User: How can a small protein grip a site that mixes charged side chains, aromatic rings and exposed backbone, when every polar group it covers must give up water? The target is pyrrolidone-carboxylate peptidase from the Patescibacteria group, and the binder is an 86-residue minibinder.

Target: MILIYAFSNQWGTNISRRVYSDLQRYLPQSLGINYQVIFGHPRTFANKYIKNDEYDLIVGLGDFYGEGEKIRIETIARNVYGKESIYPLAPIKIELSLPEIEMYEPKLFEITENMGTYNCNWIAFETQLVINRKGLETKNLFLHLPKRGNSKFLAKNIADLIEANQMLK

Starting binder: DAIREALLDAVDERLEQIVKGKAILAKEMDYDPDDDEEVSDNTDPDEQFVRVLNGGKKASPEIRAIYEELLPEFRALLAIRRRLLA

Predicted complex (target, then binder):
Amino acid sequence: MILIYAFSNQWGTNISRRVYSDLQRYLPQSLGINYQVIFGHPRTFANKYIKNDEYDLIVGLGDFYGEGEKIRIETIARNVYGKESIYPLAPIKIELSLPEIEMYEPKLFEITENMGTYNCNWIAFETQLVINRKGLETKNLFLHLPKRGNSKFLAKNIADLIEANQMLK
Amino acid sequence: DAIREALLDAVDERLEQIVKGKAILAKEMDYDPDDDEEVSDNTDPDEQFVRVLNGGKKASPEIRAIYEELLPEFRALLAIRRRLLA
């Protein structure tokens, strides 16, 4: 079973939500992918969609601002929310259990180790805690998208990445 | 414990309600966060709130007053959540 989720503002105007919508057009409907929107409430989202089901693959989508036009493949989430720990007794940082990525376009994607300190980082950290504590084989892929990117172009390239690396079963 | 988890759930539910109210009020103030170059899905929620107040151009005094009342409650709930998670 596959979960694809995207952060959304309440207007649906942010790049991650628009890419989320375009991905539904590029990925096979026959796969029965569970598509969900997160409105910036990581604990509530995790309780409802992450902790209660088992997935082969979880794909999270968020945006970033600033310089850079590449999609960021995040590798590390940290036990932080702003200046404080999310959970005082949890590890300081956690490596995301990424799917095997043997083929990606280096002009379009980059590997990164810092996904910020707020909601994107929290949901990725929470998701990986669930995976590790339950001993799941679930793969946890989080992609940060350039805020001013073209949604159809980004969605097509994300779909190509997923298909080229055989992440769908 | 069960009591702490129930309080966290209630805090999170109220935070969700406030965020929905914030979005309605932000539209009345002619502010879309996607237009703000320094806002993303991983921006500090408190900063997002403040940026709407500073960026809004077309709200009536009544709408602005409601939004300004939501901010202290939002901050209090964030602080309560922090304490419950510790």

Reply: It has to supply partners in place of that water. Here, binder E5, D9 and D12 in the first helix form salt bridges with target R43, while binder A23, A26 and K27 lie against target W11. A long acidic loop runs past target K147 and R148 to Y118, and the third helix reaches target E84. All structures and outcomes here are computed predictions, based on a model's assessment of the interface, and none is measured.

User: What does L8K/D44N do?

Reply: The design is far less likely to bind, by the model. Binder L8 originally rests against target R43, and binder D44 hydrogen-bonds to target Y118. Afterwards there is no reliable placement. Lysine may repel the arginine, but the effects of the two changes cannot be separated.

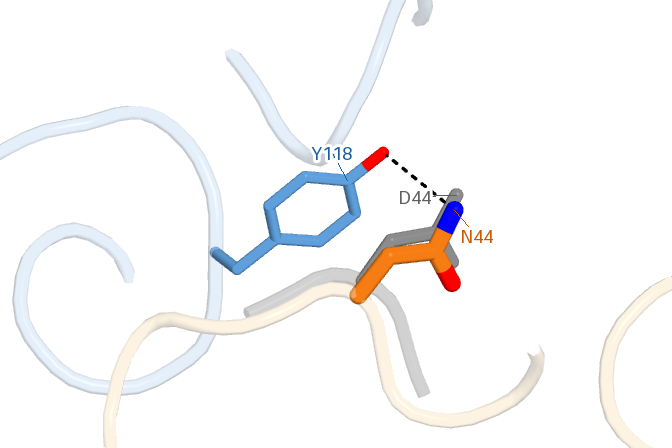
D44N beside target Y118, with the old side chain gray, the new one orange and target residues blue. These views use one predicted model apiece and draw its polar contacts as dashes; the description keeps to bonds found in a majority of the models.

User: And A26K/S40A/D44E?

Reply: Predicted binding becomes much less likely. Lysine crowds a position beside target W11, alanine removes a hydroxyl near target D63, F64 and Y65, and glutamate lengthens the side chain bonded to target Y118. Any could be responsible, since the model cannot place this binder with confidence.

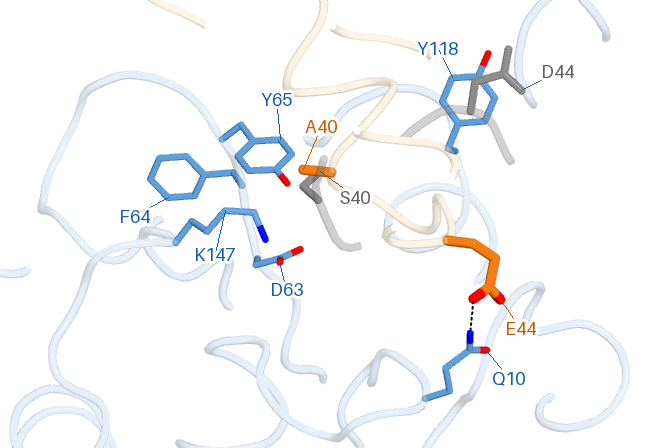
S40A and D44E with target Q10, D63, F64, Y65, Y118 and K147.

User: What about V39D alone?

Reply: The model makes it far less likely to bind. Binder V39 has a backbone hydrogen bond with target K147, and the variant has no dependable pose. Although aspartate might seem to suit a lysine, another charge may disturb this already acidic loop.

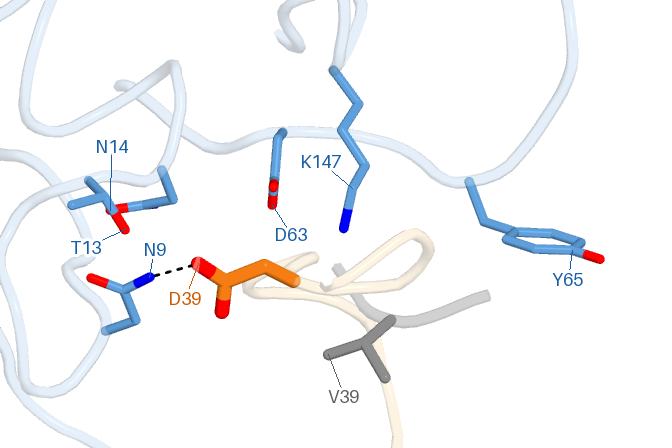
V39D with target N9, T13, N14, D63, Y65 and K147.

User: How does L8W/A86N fare?

Reply: It is much less likely to bind in the prediction. Binder L8 lies against target R43, whereas binder A86 only grazes target P88. Tryptophan could be too bulky, but there is no trustworthy new pose to check.

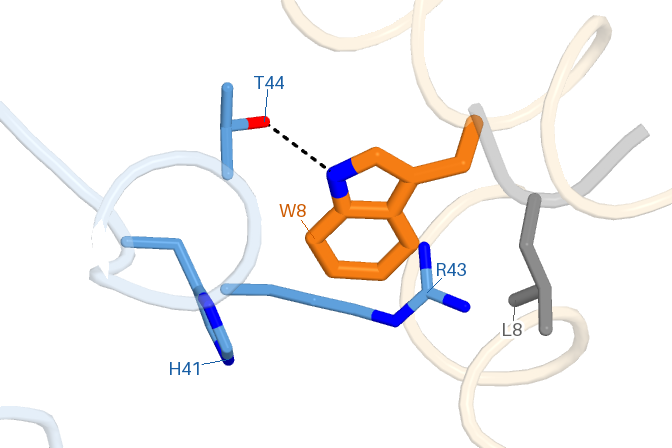
L8W near target H41, R43 and T44.

User: What happens with A23I/E38M/V39L?

Reply: Binding is less likely, by the model. At the start, binder A23 fits against target Q10 and W11, binder E38 meets target Y65, and binder V39 bonds through backbone to target K147. The new arrangement is uncertain, so added bulk and lost charge both remain possible causes.

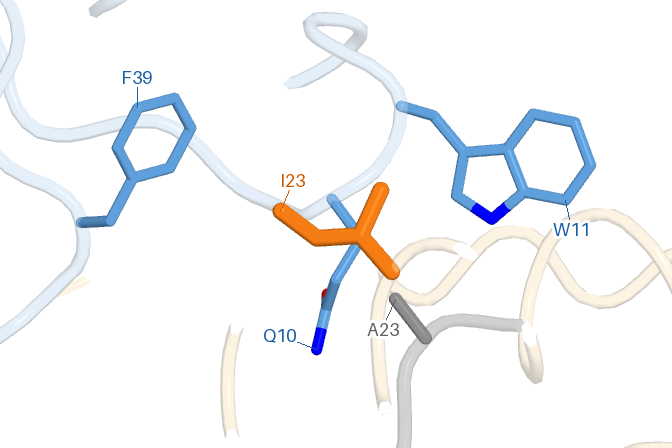
A23I near target Q10, W11 and F39.

User: And A23G/P33N/R82K?

Reply: The model judges it less likely to bind. Binder G23 loses the contact with target Q10 and W11. Where binder P33 sat against target N9 and W11, asparagine makes only glancing contacts, and binder K82 loses arginine's salt bridge to target E84. The pose shifts, perhaps partly because the helix and loop become more flexible.

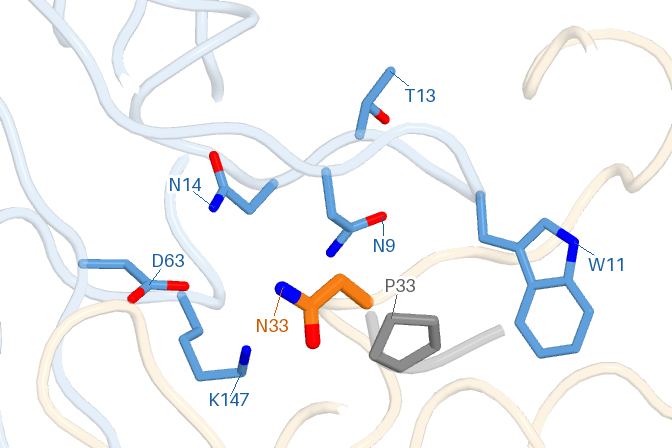
P33N with target N9, W11, T13, N14, D63 and K147.

User: What does V19L do?

Reply: This design is more likely to bind, by the model, and becomes the best design so far. Valine rested on target H41, while leucine only brushes target G40. Binder R81 now meets H41, binder P33 gains a backbone hydrogen bond with target K147, and binder E16 lets go of target H41 and T44. The benefit seems indirect, perhaps from how leucine seats the helix. V19L is carried forward.

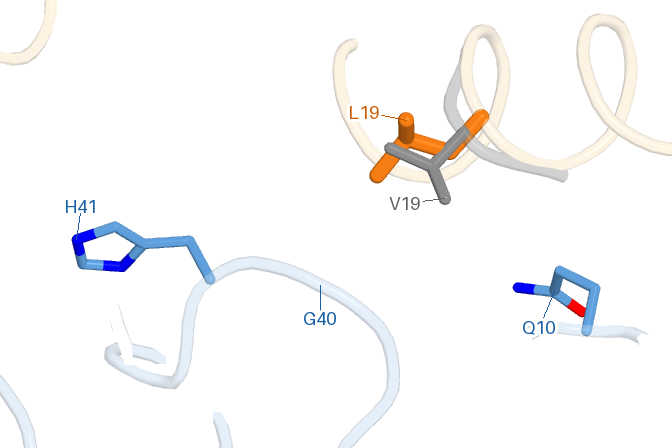
V19L near target Q10, G40 and H41.

User: What about adding D32N/A65R/L78K?

Reply: The predicted chance of binding falls sharply. Binder D32 touched target W11 and hydrogen-bonded to target T13, while binder A65 and L78 had no steady target partner. All three changes make the binder more positive, but without a reliable pose the cause is unclear.

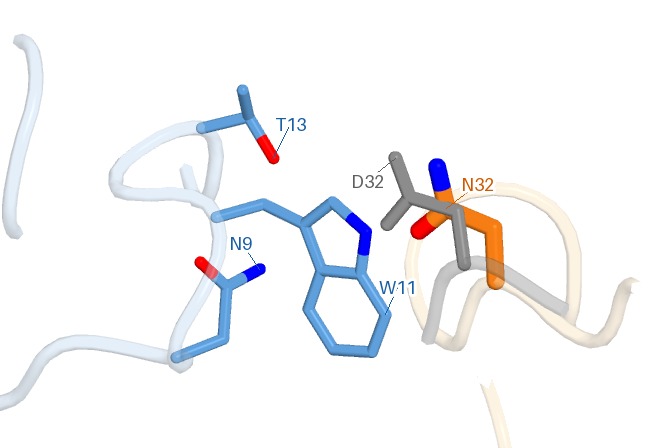
D32N beside target N9, W11 and T13.

User: And just D32N/L78K?

Reply: It is less likely to bind than the best design so far, the model predicts. Binder N32 stays against target W11 but loses the bond to T13, and binder K78 skims target Y81. Binder A23 and A26 also leave W11, which may cost useful nonpolar contact.

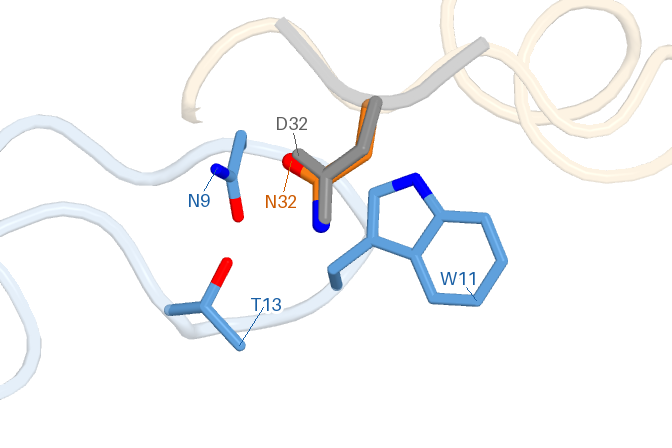
D32N with target N9, W11 and T13.

User: How about Y31L/D41S/L85I?

Reply: Modelled binding is far less likely, with no settled pose. Binder Y31 and L85 touched the target only lightly. Binder D41, however, nestled against target F7 and G62 and hydrogen-bonded to target N14, S16 and the D63 backbone. Serine is probably too short to sustain that network, though this change is not isolated.

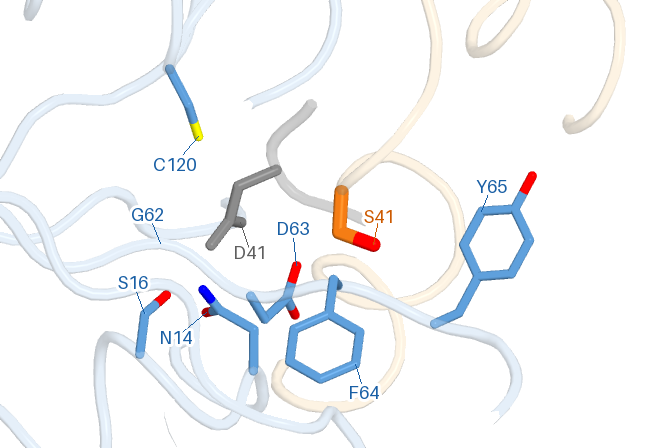
D41S, laid onto the earlier design's pose, with target N14, S16, G62, D63, F64, Y65 and C120.

User: What does L78K do by itself?

Reply: It makes binding less likely in the model. Neither side chain contacts the target steadily, yet binder A23 leaves target W11 and binder R81 leaves target H41. Leucine may help hold the binder's helices in position, and its loss could account for part of the earlier declines involving L78K.

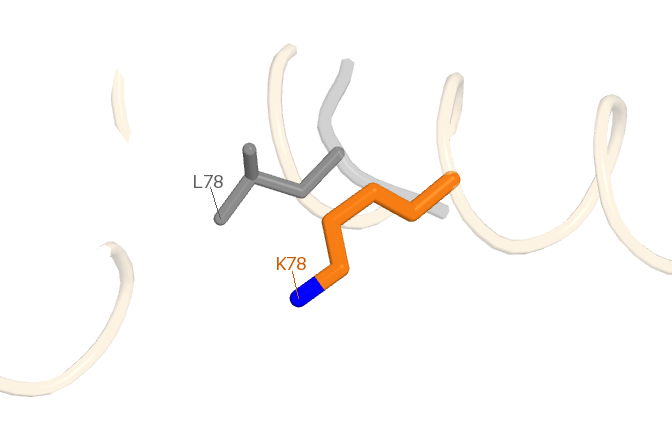
L78K, with no target residue close enough to be drawn.

User: And L8V/D36A/A86R?

Reply: By the model, the design is much less likely to bind and cannot be placed reliably. Valine offers less reach toward target R43 and suits helices less well than leucine. Binder D36 had a backbone bond with target K147, and binder A86 grazed target P88. The changes at those two positions also reduce the binder's net negative charge, which may contribute.

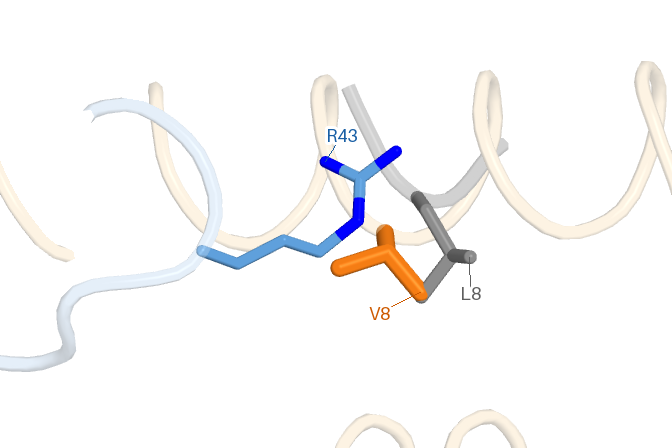
L8V, laid onto the earlier design's pose, beside target R43.

User: What comes of L8H/E37P?

Reply: The result is far less likely to bind, according to the model, and its pose is uncertain. Histidine puts a polar ring where leucine met target R43. Proline removes the carboxylate that paired with target R148 and restricts the loop's backbone. Either could be costly.

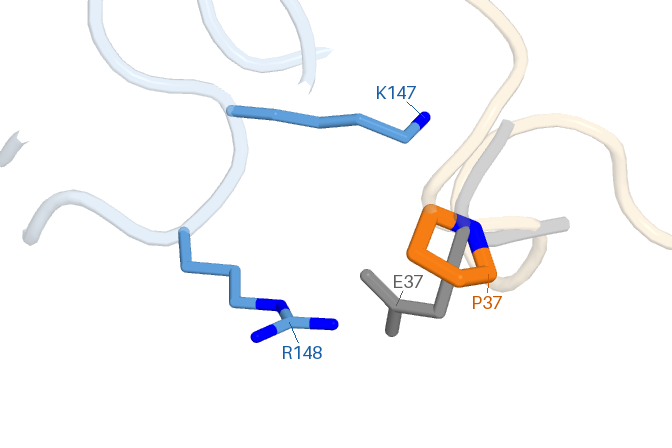
E37P near target K147 and R148.

User: And S60T/A65R/L85A?

Reply: The model finds it more likely to bind, so all three changes join V19L in the best design so far. Binder positions 60 and 65 have no steady target contact before or after. Binder L85 brushed target R43, I86 and Y87, and alanine brushes only I86. Binder E5 gains a backbone hydrogen bond with R43, possibly because there is more room, but no single change can take the credit.

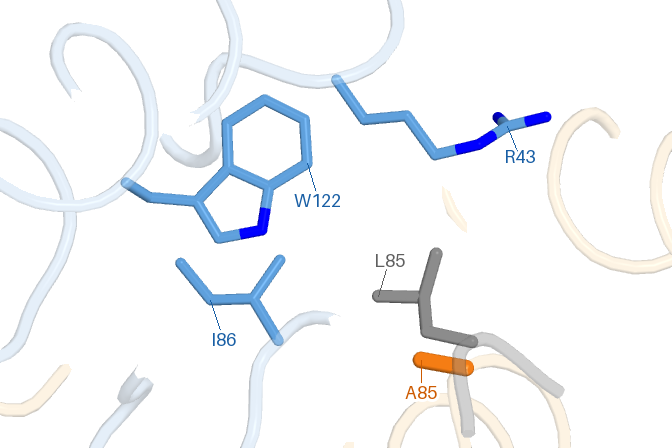
L85A near target R43, I86 and W122.

User: What about R14Q/D32N?

Reply: It is about as likely to bind as before, by the model, and is not kept. Binder position 14 has no steady target contact either way. Binder N32 gives up target W11 and T13, while binder D34 picks up a hydrogen bond to T13 and loses its salt bridge to target R148. These effects may roughly cancel.

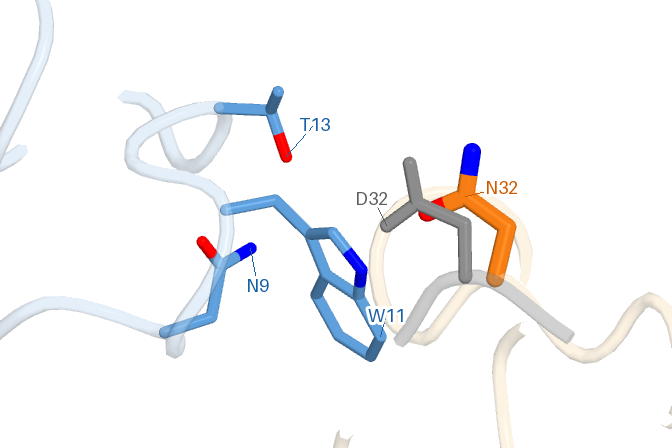
D32N near target N9, W11 and T13.

User: How does E37W fare?

Reply: Predicted binding is less likely. Tryptophan lies against target R148, but the salt bridges to that arginine from both binder E37 and D34 disappear. An aromatic surface apparently cannot replace charge pairing here.

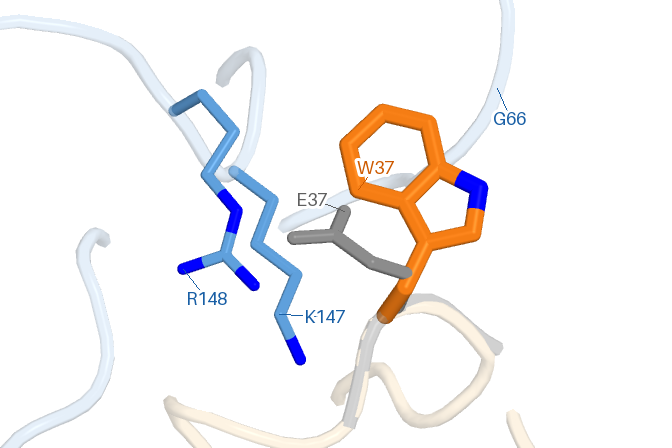
E37W with target G66, K147 and R148.

User: And E28A/D32N?

Reply: This pair is more likely to bind, by the model, and both changes are carried forward. Binder position 28 has no steady target contact with either side chain. Binder N32 again releases target W11 and T13, and binder D34 again trades its salt bridge with target R148 for a bond to T13. R14Q/D32N showed that trade without a gain, so it does not explain the result. Alanine may favor the first helix.

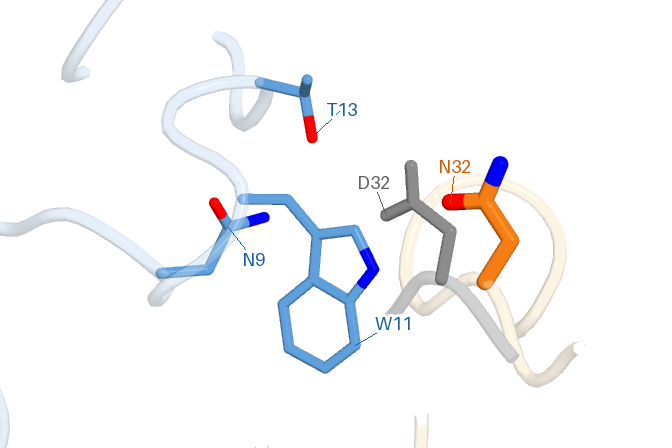
D32N alongside target N9, W11 and T13.

User: What does F74Y/L78K do?

Reply: It leaves the design far less likely to bind in the prediction. Neither binder position had a steady target contact, and K78 now only grazes target E84. Elsewhere, binder E5 loses its salt bridge to target R43, binder L8 leaves that arginine, and binder A23 leaves target Q10. More polar residues in the third helix may disturb how it supports the first.

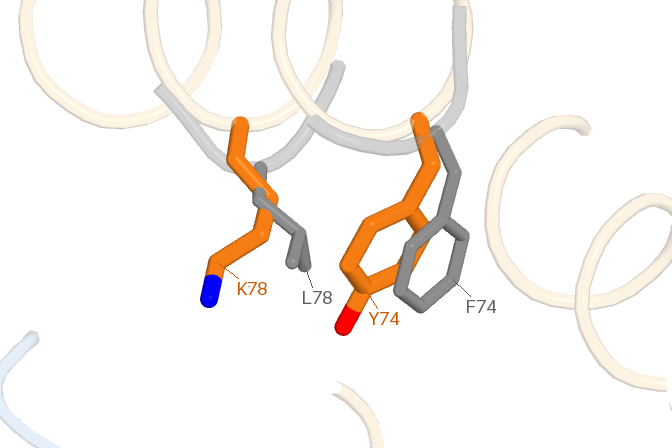
L78K and F74Y, with the old binder laid onto the new pose and no target residue close enough to be drawn.

User: Which design is best overall?

Reply: The one carrying V19L/E28A/D32N/S60T/A65R/L85A. It is far more likely to bind than the start, by the model, and its interface is predicted with confidence.

Final binder: DAIREALLDAVDERLEQILKGKAILAKAMDYNPDDDEEVSDNTDPDEQFVRVLNGGKKATPEIRRIYEELLPEFRALLAIRRRLAA

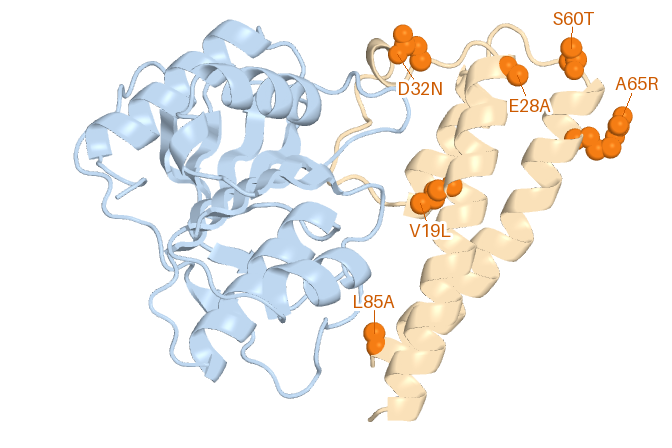
The whole final complex, with the target pale blue, the binder pale orange and side chains that differ from the start as orange spheres.

User: What does this target want from a binder?

Reply: The predictions favor acidic side chains facing the target's arginines: binder E5, D9 and D12 around target R43, with binder L8 alongside, and binder E37 at target R148. Target W11 is covered by small binder residues A23 and A26, together with K27, Y31 and P33. In the loop, short polar side chains supply hydrogen bonds: binder D41 to target N14, S16 and D63, binder N42 to the backbone of target M115 and Y118 through C120, and binder D44 to target Y118.

The clearest things to avoid, each seen alone, are aspartate at binder position 39, tryptophan at 37 and lysine at 78. Replacing binder L8, A23, D41 or D44 also looks unfavorable, though that evidence comes from combined changes. The predictions favor keeping these central contacts and making adjustments at the rim of the interface or away from it.